# A nanobody against a glutaredoxin family protein, variant by variant

Our target is a glutaredoxin family protein.

Target sequence: MTLYGRPGCHLCDDARDIVRRIHAEVPFHLQDVDIESDDALHKRYLERIPVLVLDGEELYDFFVDEADLRARLSTAPNHYSPGLG

Starting nanobody, numbered sequentially along the chain: QVQLVESGGGLVQAGGSLRLSCAASGFTDPIYNMAWFRRAPGKEREFVAAIINSGGPTYYADSVKGRFTISRDHAKNTVSLQMNSLRPEDTAVYYCAAEVRRSGYSSGGSRITYWGQGTRVTVSA

Backbone model:
Amino acid sequence: MTLYGRPGCHLCDDARDIVRRIHAEVPFHLQDVDIESDDALHKRYLERIPVLVLDGEELYDFFVDEADLRARLSTAPNHYSPGLG
Amino acid sequence: QVQLVESGGGLVQAGGSLRLSCAASGFTDPIYNMAWFRRAPGKEREFVAAIINSGGPTYYADSVKGRFTISRDHAKNTVSLQMNSLRPEDTAVYYCAAEVRRSGYSSGGSRITYWGQGTRVTVSA
Repeated sequence: MTLYGRPGCHLCDDARDIVRRIHAEVPFHLQDVDIESDDALHKRYLERIPVLVLDGEELYDFFVDEADLRARLSTAPNHYSPGLG
Repeated sequence: QVQLVESGGGLVQAGGSLRLSCAASGFTDPIYNMAWFRRAPGKEREFVAAIINSGGPTYYADSVKGRFTISRDHAKNTVSLQMNSLRPEDTAVYYCAAEVRRSGYSSGGSRITYWGQGTRVTVSA
């Protein structure tokens, strides 16, 4: 799971709070990416942040739909894979 | 054809209220959310509020929290924005938007956003 945002973004802070609340209950890999770190990310996401990506899918812009995300995580088998070799 | 029609814009004194409405028609795929954006002169378009179709969760930009309320009539595919305690800085063209997710697709390529023509809101001091 990747959350695209930037510092000083209130909507990004709200989204991150939702994601961290879910993460306390459901194991998954979380990457928090600052779009200021890459010109391509900045161009793609600046007017859309926060953007949540799950399993390569851009699910939400501006907000995180907590109920939908919880439902998707309960049916997605690879979120808690412990890195078995 | 797909169409979003805004109404309810106008001139109002600071501290006043307006109610914007947006009627959606011609959609063949399910609408995932409806939202309001605004553009003030010389500024970029900014997110104002959104409502998720299925559960009815709502989301607001920090600048409008506590003053604006988004609501939806599922039977009519109509979204409304109740704007209270209006300020001169709320002066903008307000745009309705609808996000559609095509059946059988869940990727970003299957997410399509449609935009209305905008309705002007002017808040005088």

All structures and outcomes here are computed predictions, and real binding may differ.

## 1. I52L+R102L

We begin with I52L+R102L in the nanobody, and predicted affinity falls sharply. In the parent sequence, I52 of CDR2 rests against the target's F63 and D65, while R102 of CDR3 has no steady partner. With both changes, the binder can no longer be placed confidently. We might suspect the lost isoleucine, but this pair cannot separate the two effects.

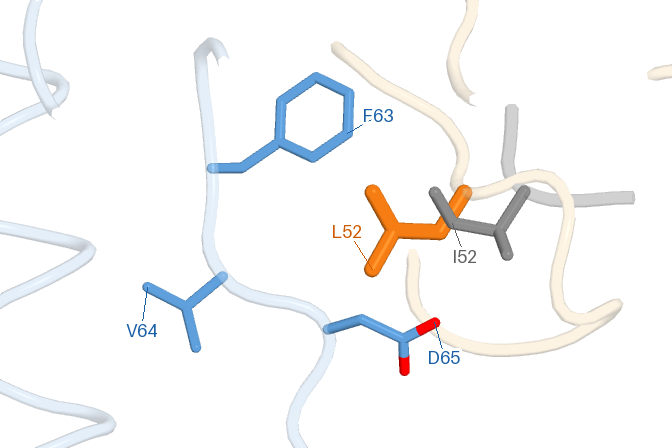
I52L beside target F63, V64 and D65, with the old side chain in gray, the new one in orange and target residues in blue. Here and below, any dashes link polar atoms that lie close in one sampled model; only those that persist from model to model count as bonds in the text.

## 2. G108S

Next comes G108S, which leaves predicted binding essentially unchanged. The glycine in CDR3 only grazes the target's E58, and the serine only grazes its neighbor E57. Either small residue seems acceptable at this edge of the interface, and we keep the parent sequence.

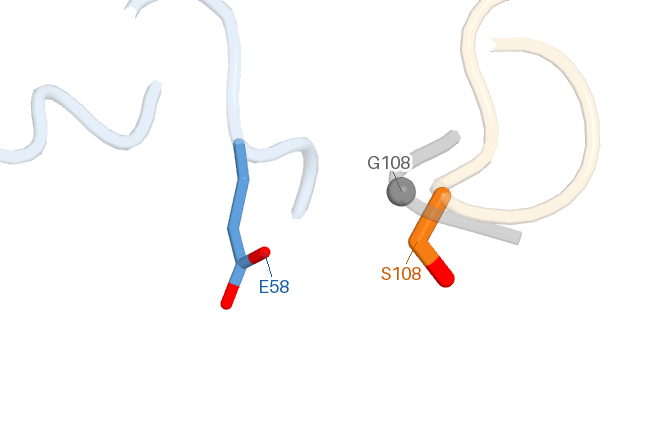
G108S near target E58.

## 3. Y32F

With Y32F, predicted binding is greatly reduced. The binder's Y32, in CDR1, lies against target Y60 and makes a hydrogen bond to target D65. Phenylalanine keeps the ring and lacks only the hydroxyl, yet no reliable complex emerges. That suggests the bond from this hydroxyl is an important anchor.

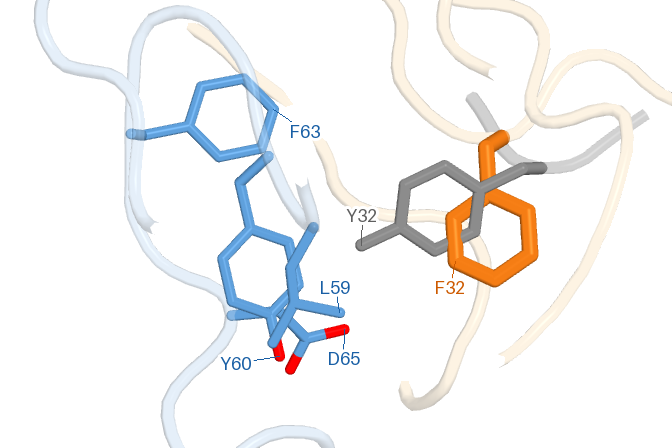
Y32F with target L59, Y60, F63 and D65.

## 4. I52V

Now take I52V, a far poorer predicted binder. Valine keeps isoleucine's branching but is one carbon shorter. Where the parent sequence reaches target F63 and D65 from this CDR2 position, the variant has no dependable placement. We can infer that the fit needs the full length of isoleucine.

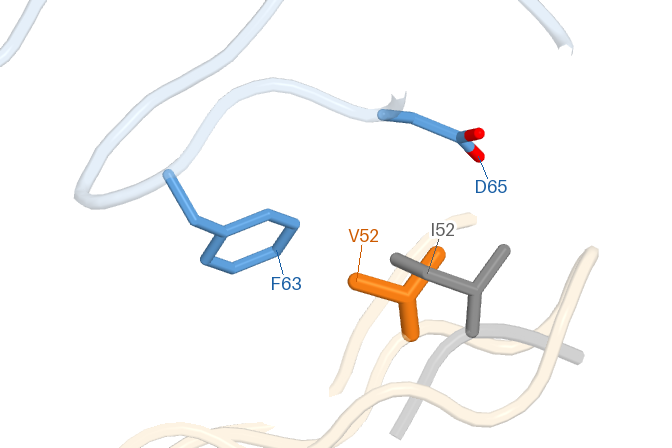
I52V next to target F63 and D65.

## 5. N33F

N33F, in CDR1, is expected to hurt. The original asparagine just brushes target F63. A phenylalanine could in principle stack against that ring, but the variant's position on the target becomes uncertain, so the contacts cannot tell us the cause.

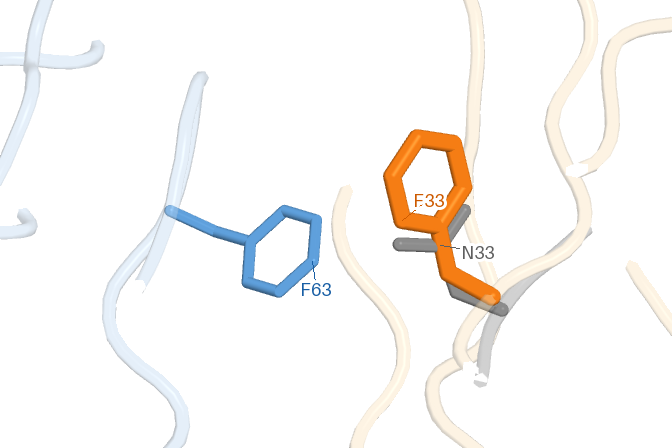
N33F near target F63, with the variant laid onto the earlier design's pose.

## 6. Y59R

When we make Y59R, predicted affinity falls steeply. The binder's Y59, in CDR2, does two jobs: it packs against target F63 and V64, and it hydrogen bonds to the backbone of V64. With arginine, no convincing binding arrangement is found. Arginine can donate hydrogen bonds too, but a flexible, charged chain is probably a poor substitute for a flat ring on this hydrophobic patch.

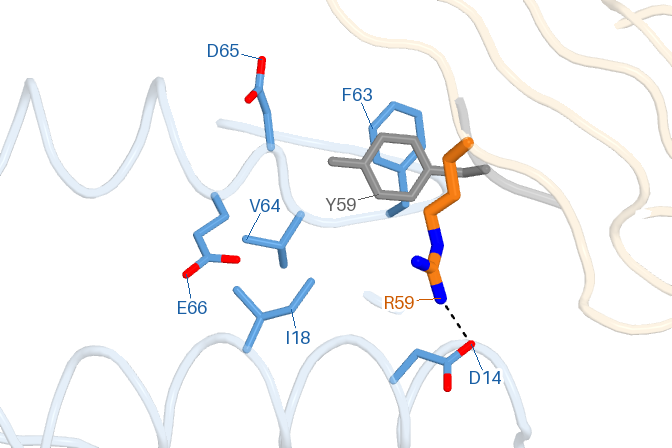
Y59R with target D14, I18 and F63 through E66.

## 7. R111M

Moving to CDR3, R111M is far inferior by the score. The binder's R111 forms a salt bridge with target D61, leans on target E58 and hydrogen bonds to that residue's backbone. It also sits near the target's R48, a like charge. Methionine would relieve that repulsion, yet the variant cannot be placed reliably. Presumably the polar contacts are worth much more than the repulsion costs.

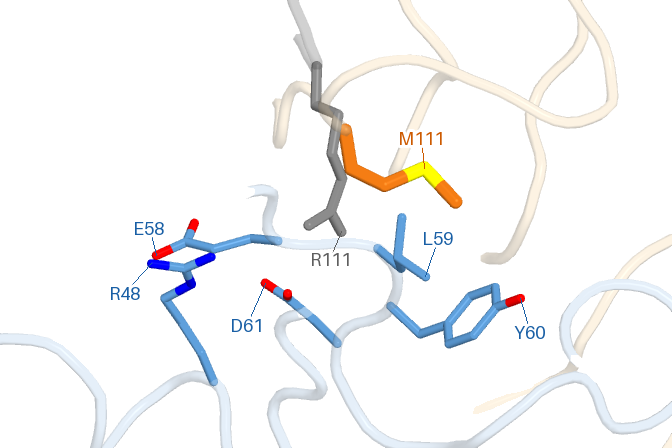
R111M among target R48, E58, L59, Y60 and D61.

## 8. R111Q

What about R111Q? Predicted binding is again greatly reduced, and the geometry of the complex is unresolved. Glutamine could offer a hydrogen bond to the backbone of target E58, but it is shorter than arginine and cannot form the salt bridge with target D61. Taken with methionine, it points to a need for arginine's charge and reach.

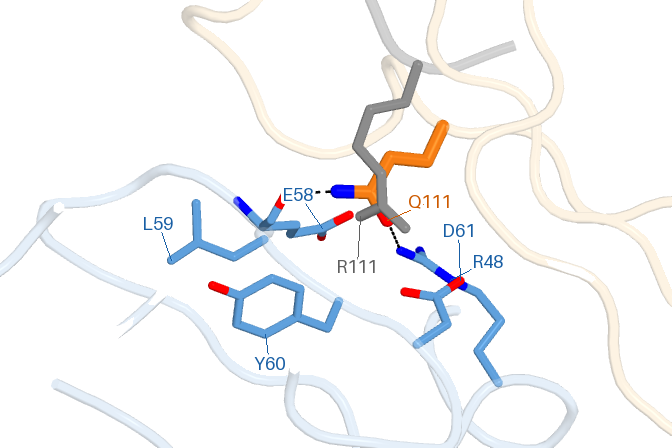
R111Q among target R48, E58, L59, Y60 and D61.

## 9. N33Y+S107G

With N33Y+S107G, predicted affinity stays about level. In CDR1, tyrosine packs against target F63, which asparagine only brushed. In CDR3, the serine grazed target E57, and the glycine grazes both E57 and R72. Meanwhile, the binder's R111 loses its packing on target E58, so gains and losses may cancel.

Notice that a ring can fit at position 33, at least in this pair, so bulk alone is unlikely to explain N33F. Neither change is carried forward.

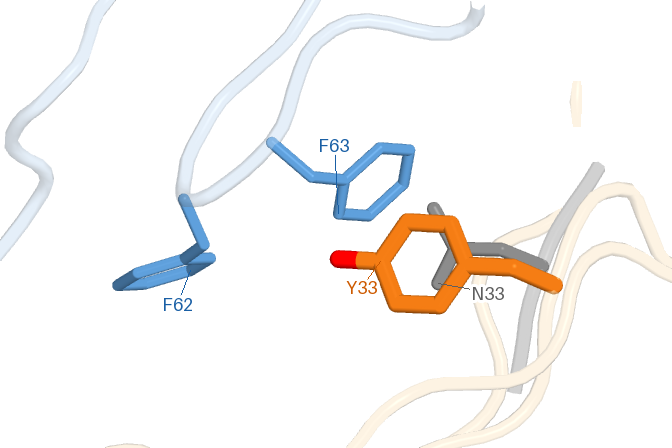
N33Y beside target F62 and F63.

## 10. I52L+E99R

The pair I52L+E99R is expected to hurt badly. Leucine reshapes the side chain that meets target F63 and D65, while E99R reverses a CDR3 charge that has no lasting target contact. No trustworthy pose results. Both variants containing I52L fare alike, which casts suspicion on leucine, although we have not seen it alone.

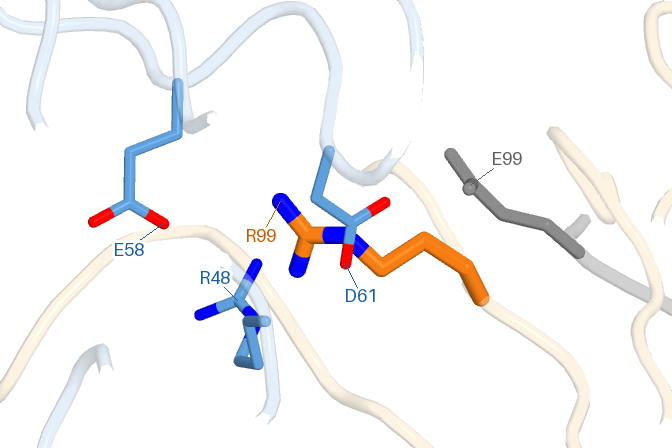
E99R with target R48, E58 and D61.

## 11. Y32L+Y59D

Y32L+Y59D gives us a poorer predicted binder. It removes the tyrosine that meets target Y60 and D65, along with the one that meets target F63 and V64, and the binder has no clear placement. Losing these rings and their hydrogen bonds is a plausible cause. The contacts do not explain why the drop is milder than for Y32F or Y59R alone.

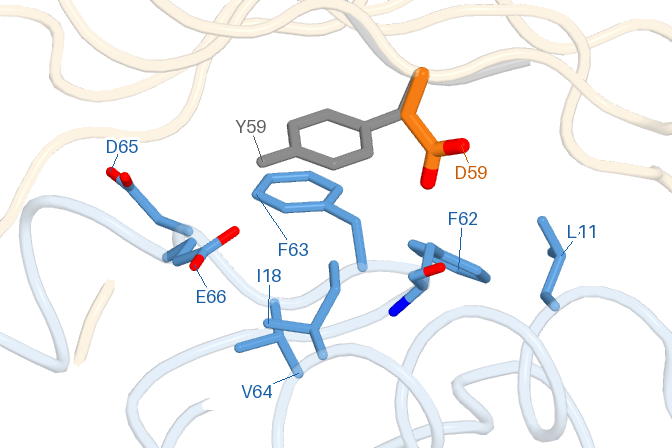
Y59D near target L11, I18 and F62 through E66, with the variant laid onto the earlier design's pose.

## 12. I52N

For I52N, predicted affinity falls a long way. The isoleucine that packs against target F63 and D65 gives way to a polar amide, and confidence in the complex is lost. Together with the valine result, this suggests that the position needs both a hydrophobic surface and a close match in shape.

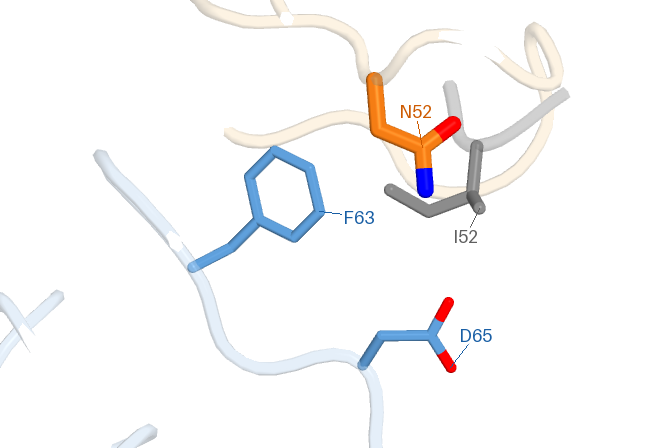
I52N next to target F63 and D65.

## 13. G109L

With G109L, predicted affinity rises. The CDR3 glycine has no steady hold on the target, whereas leucine packs against target L59 and makes a backbone hydrogen bond to target E57. Elsewhere, the binder's R101 gains a salt bridge with target D68, and its Y32 shifts its packing from target Y60 to D65.

A reasonable reading is that leucine covers hydrophobic surface and steadies a flexible loop against the target's strand. This variant becomes the parent sequence.

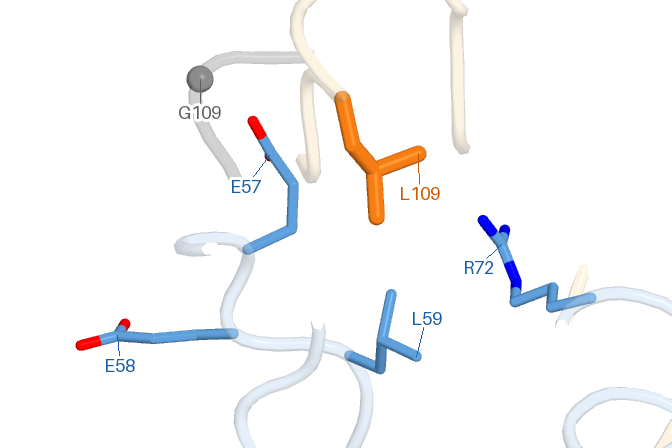
G109L with target E57, E58, L59 and R72, the old binder laid onto the new pose.

## 14. G55S

On that background we add G55S, and predicted binding is improved. Neither glycine nor serine makes a steady target contact from this CDR2 position, so the contacts offer no explanation. Serine may restrict the loop's motion, but that is a guess. The parent sequence now carries G55S+G109L.

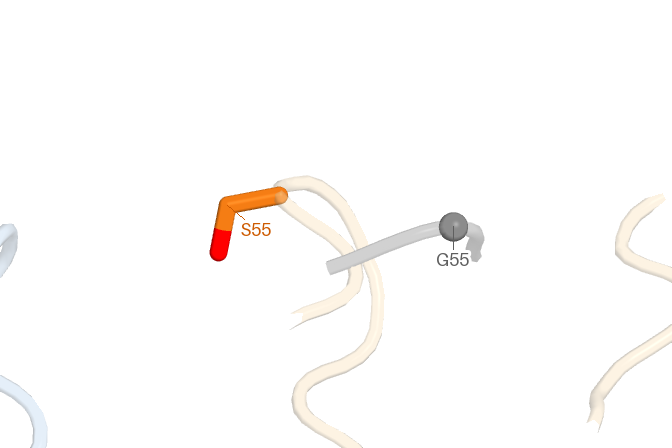
G55S, with the old binder laid onto the new pose and no target residue close enough to draw.

## 15. Y32N+S107Y

Y32N+S107Y is far inferior to the parent sequence by the score. Before the changes, the binder's Y32 both packs against target D65 and hydrogen bonds to it, while S107 has no steady partner. Afterward, the binder has no reliable position. Y32F makes the missing tyrosine our natural suspect, though the added bulk in CDR3 could also contribute.

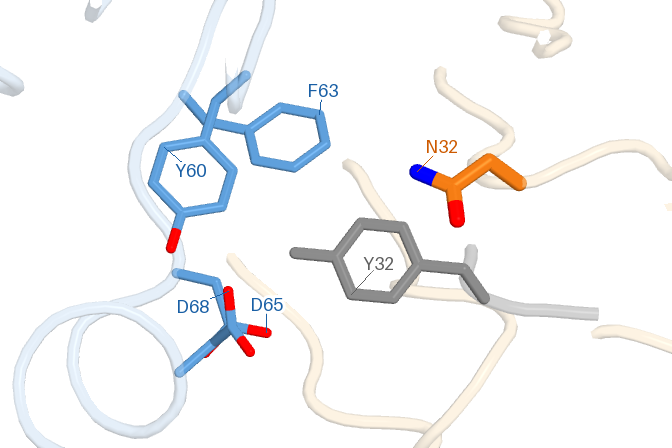
Y32N with target Y60, F63, D65 and D68.

## 16. I52H+R101F

Next is I52H+R101F, and predicted binding is strongly reduced. Histidine puts a polar ring where isoleucine meets target F63 and D65. Phenylalanine replaces a CDR3 arginine that hydrogen bonds to the backbone of target L59 and pairs with target D68, despite the like charge of target R72 nearby. The new complex is too uncertain to interpret, and either change could be responsible.

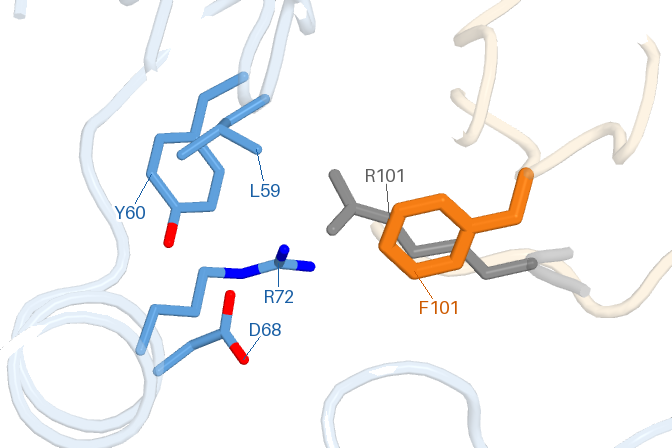
R101F with target L59, Y60, D68 and R72.

## 17. V100T

V100T is expected to hurt. Threonine is about the size of valine, with a hydroxyl in place of a methyl group, and neither residue keeps contact with the target. The interface therefore gives us no direct reason. Perhaps valine helps support CDR3 from within.

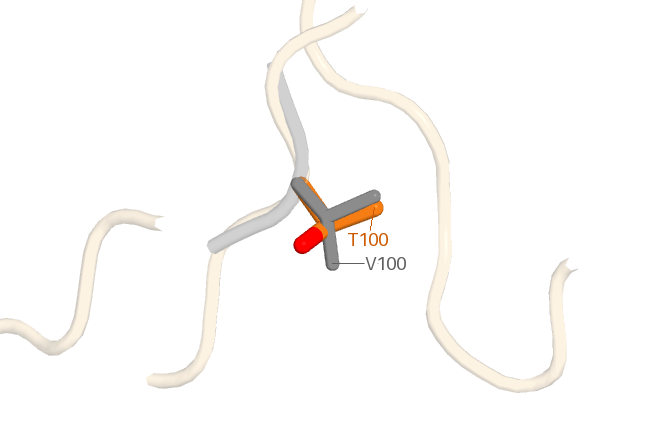
V100T, with no target residue close enough to draw.

## 18. N53W+Y105G

N53W+Y105G gives a better predicted binder. It adds a large ring to CDR2 and removes one from CDR3, yet neither position has a steady target contact before or after. An effect on loop shape is possible, but the contacts do not account for the gain, and we cannot credit either change alone. We carry both forward.

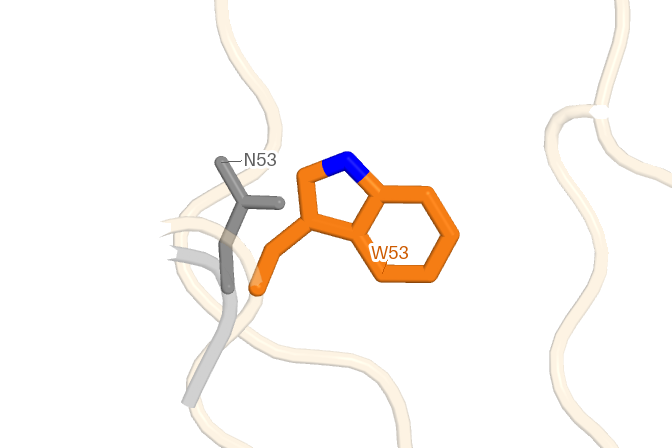
N53W, with no target residue close enough to draw.

## What this target wants from a binder

The best design in the series carries N53W+G55S+Y105G+G109L. It is a far better predicted binder than the start, and its interface is modelled with confidence.

Final sequence: QVQLVESGGGLVQAGGSLRLSCAASGFTDPIYNMAWFRRAPGKEREFVAAIIWSSGPTYYADSVKGRFTISRDHAKNTVSLQMNSLRPEDTAVYYCAAEVRRSGGSSGLSRITYWGQGTRVTVSA

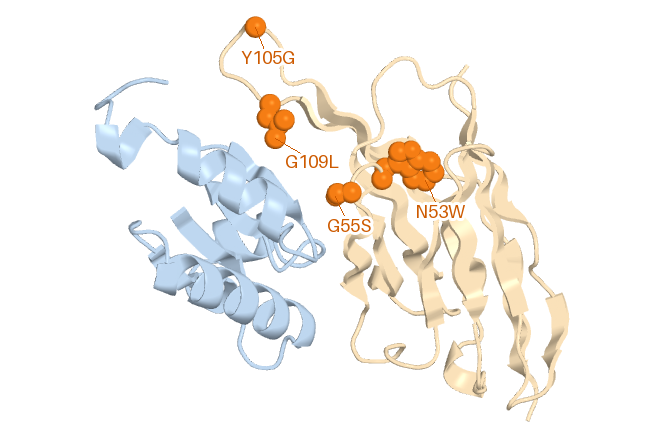
The whole final complex, with the target in pale blue, the binder in pale orange and side chains that differ from the start as orange spheres.

So what do the predictions favor? First, they favor a close fit around the target loop from F62 to D65. That means tyrosine at binder position 32, for its hydrogen bond to target D65, isoleucine at 52 against target F63 and D65, and tyrosine at 59 against target F63 and V64. The binder's N33 and A50 also meet target F63 in the final design.

The framework takes part as well. Its F37 and F47 rest on target F62, its D62 meets target H10, and its K65 pairs with target D14, although no variant tests these positions.

Second, they favor CDR3 lying along the target strand from E57 to D61. Arginine at binder position 111 supplies the salt bridge to target D61, and the binder's R101 bonds to the backbone of target L59. Leucine is preferred over glycine at binder position 109. Its backbone bond to target E57 persists in the final design, while its packing on target L59 and the bridge from R101 to target D68 do not.

Third, residues without steady target contacts still matter. The predictions prefer serine at binder position 55, valine at 100, and W53 together with G105, for reasons we cannot read from the interface.

What they discourage is trimming, neutralizing or reshaping the anchors, since even the loss of a hydroxyl at 32 or a carbon at 52 sharply lowers predicted affinity. They favor keeping those side chains and varying the nearby loop positions that do not yet grip the target.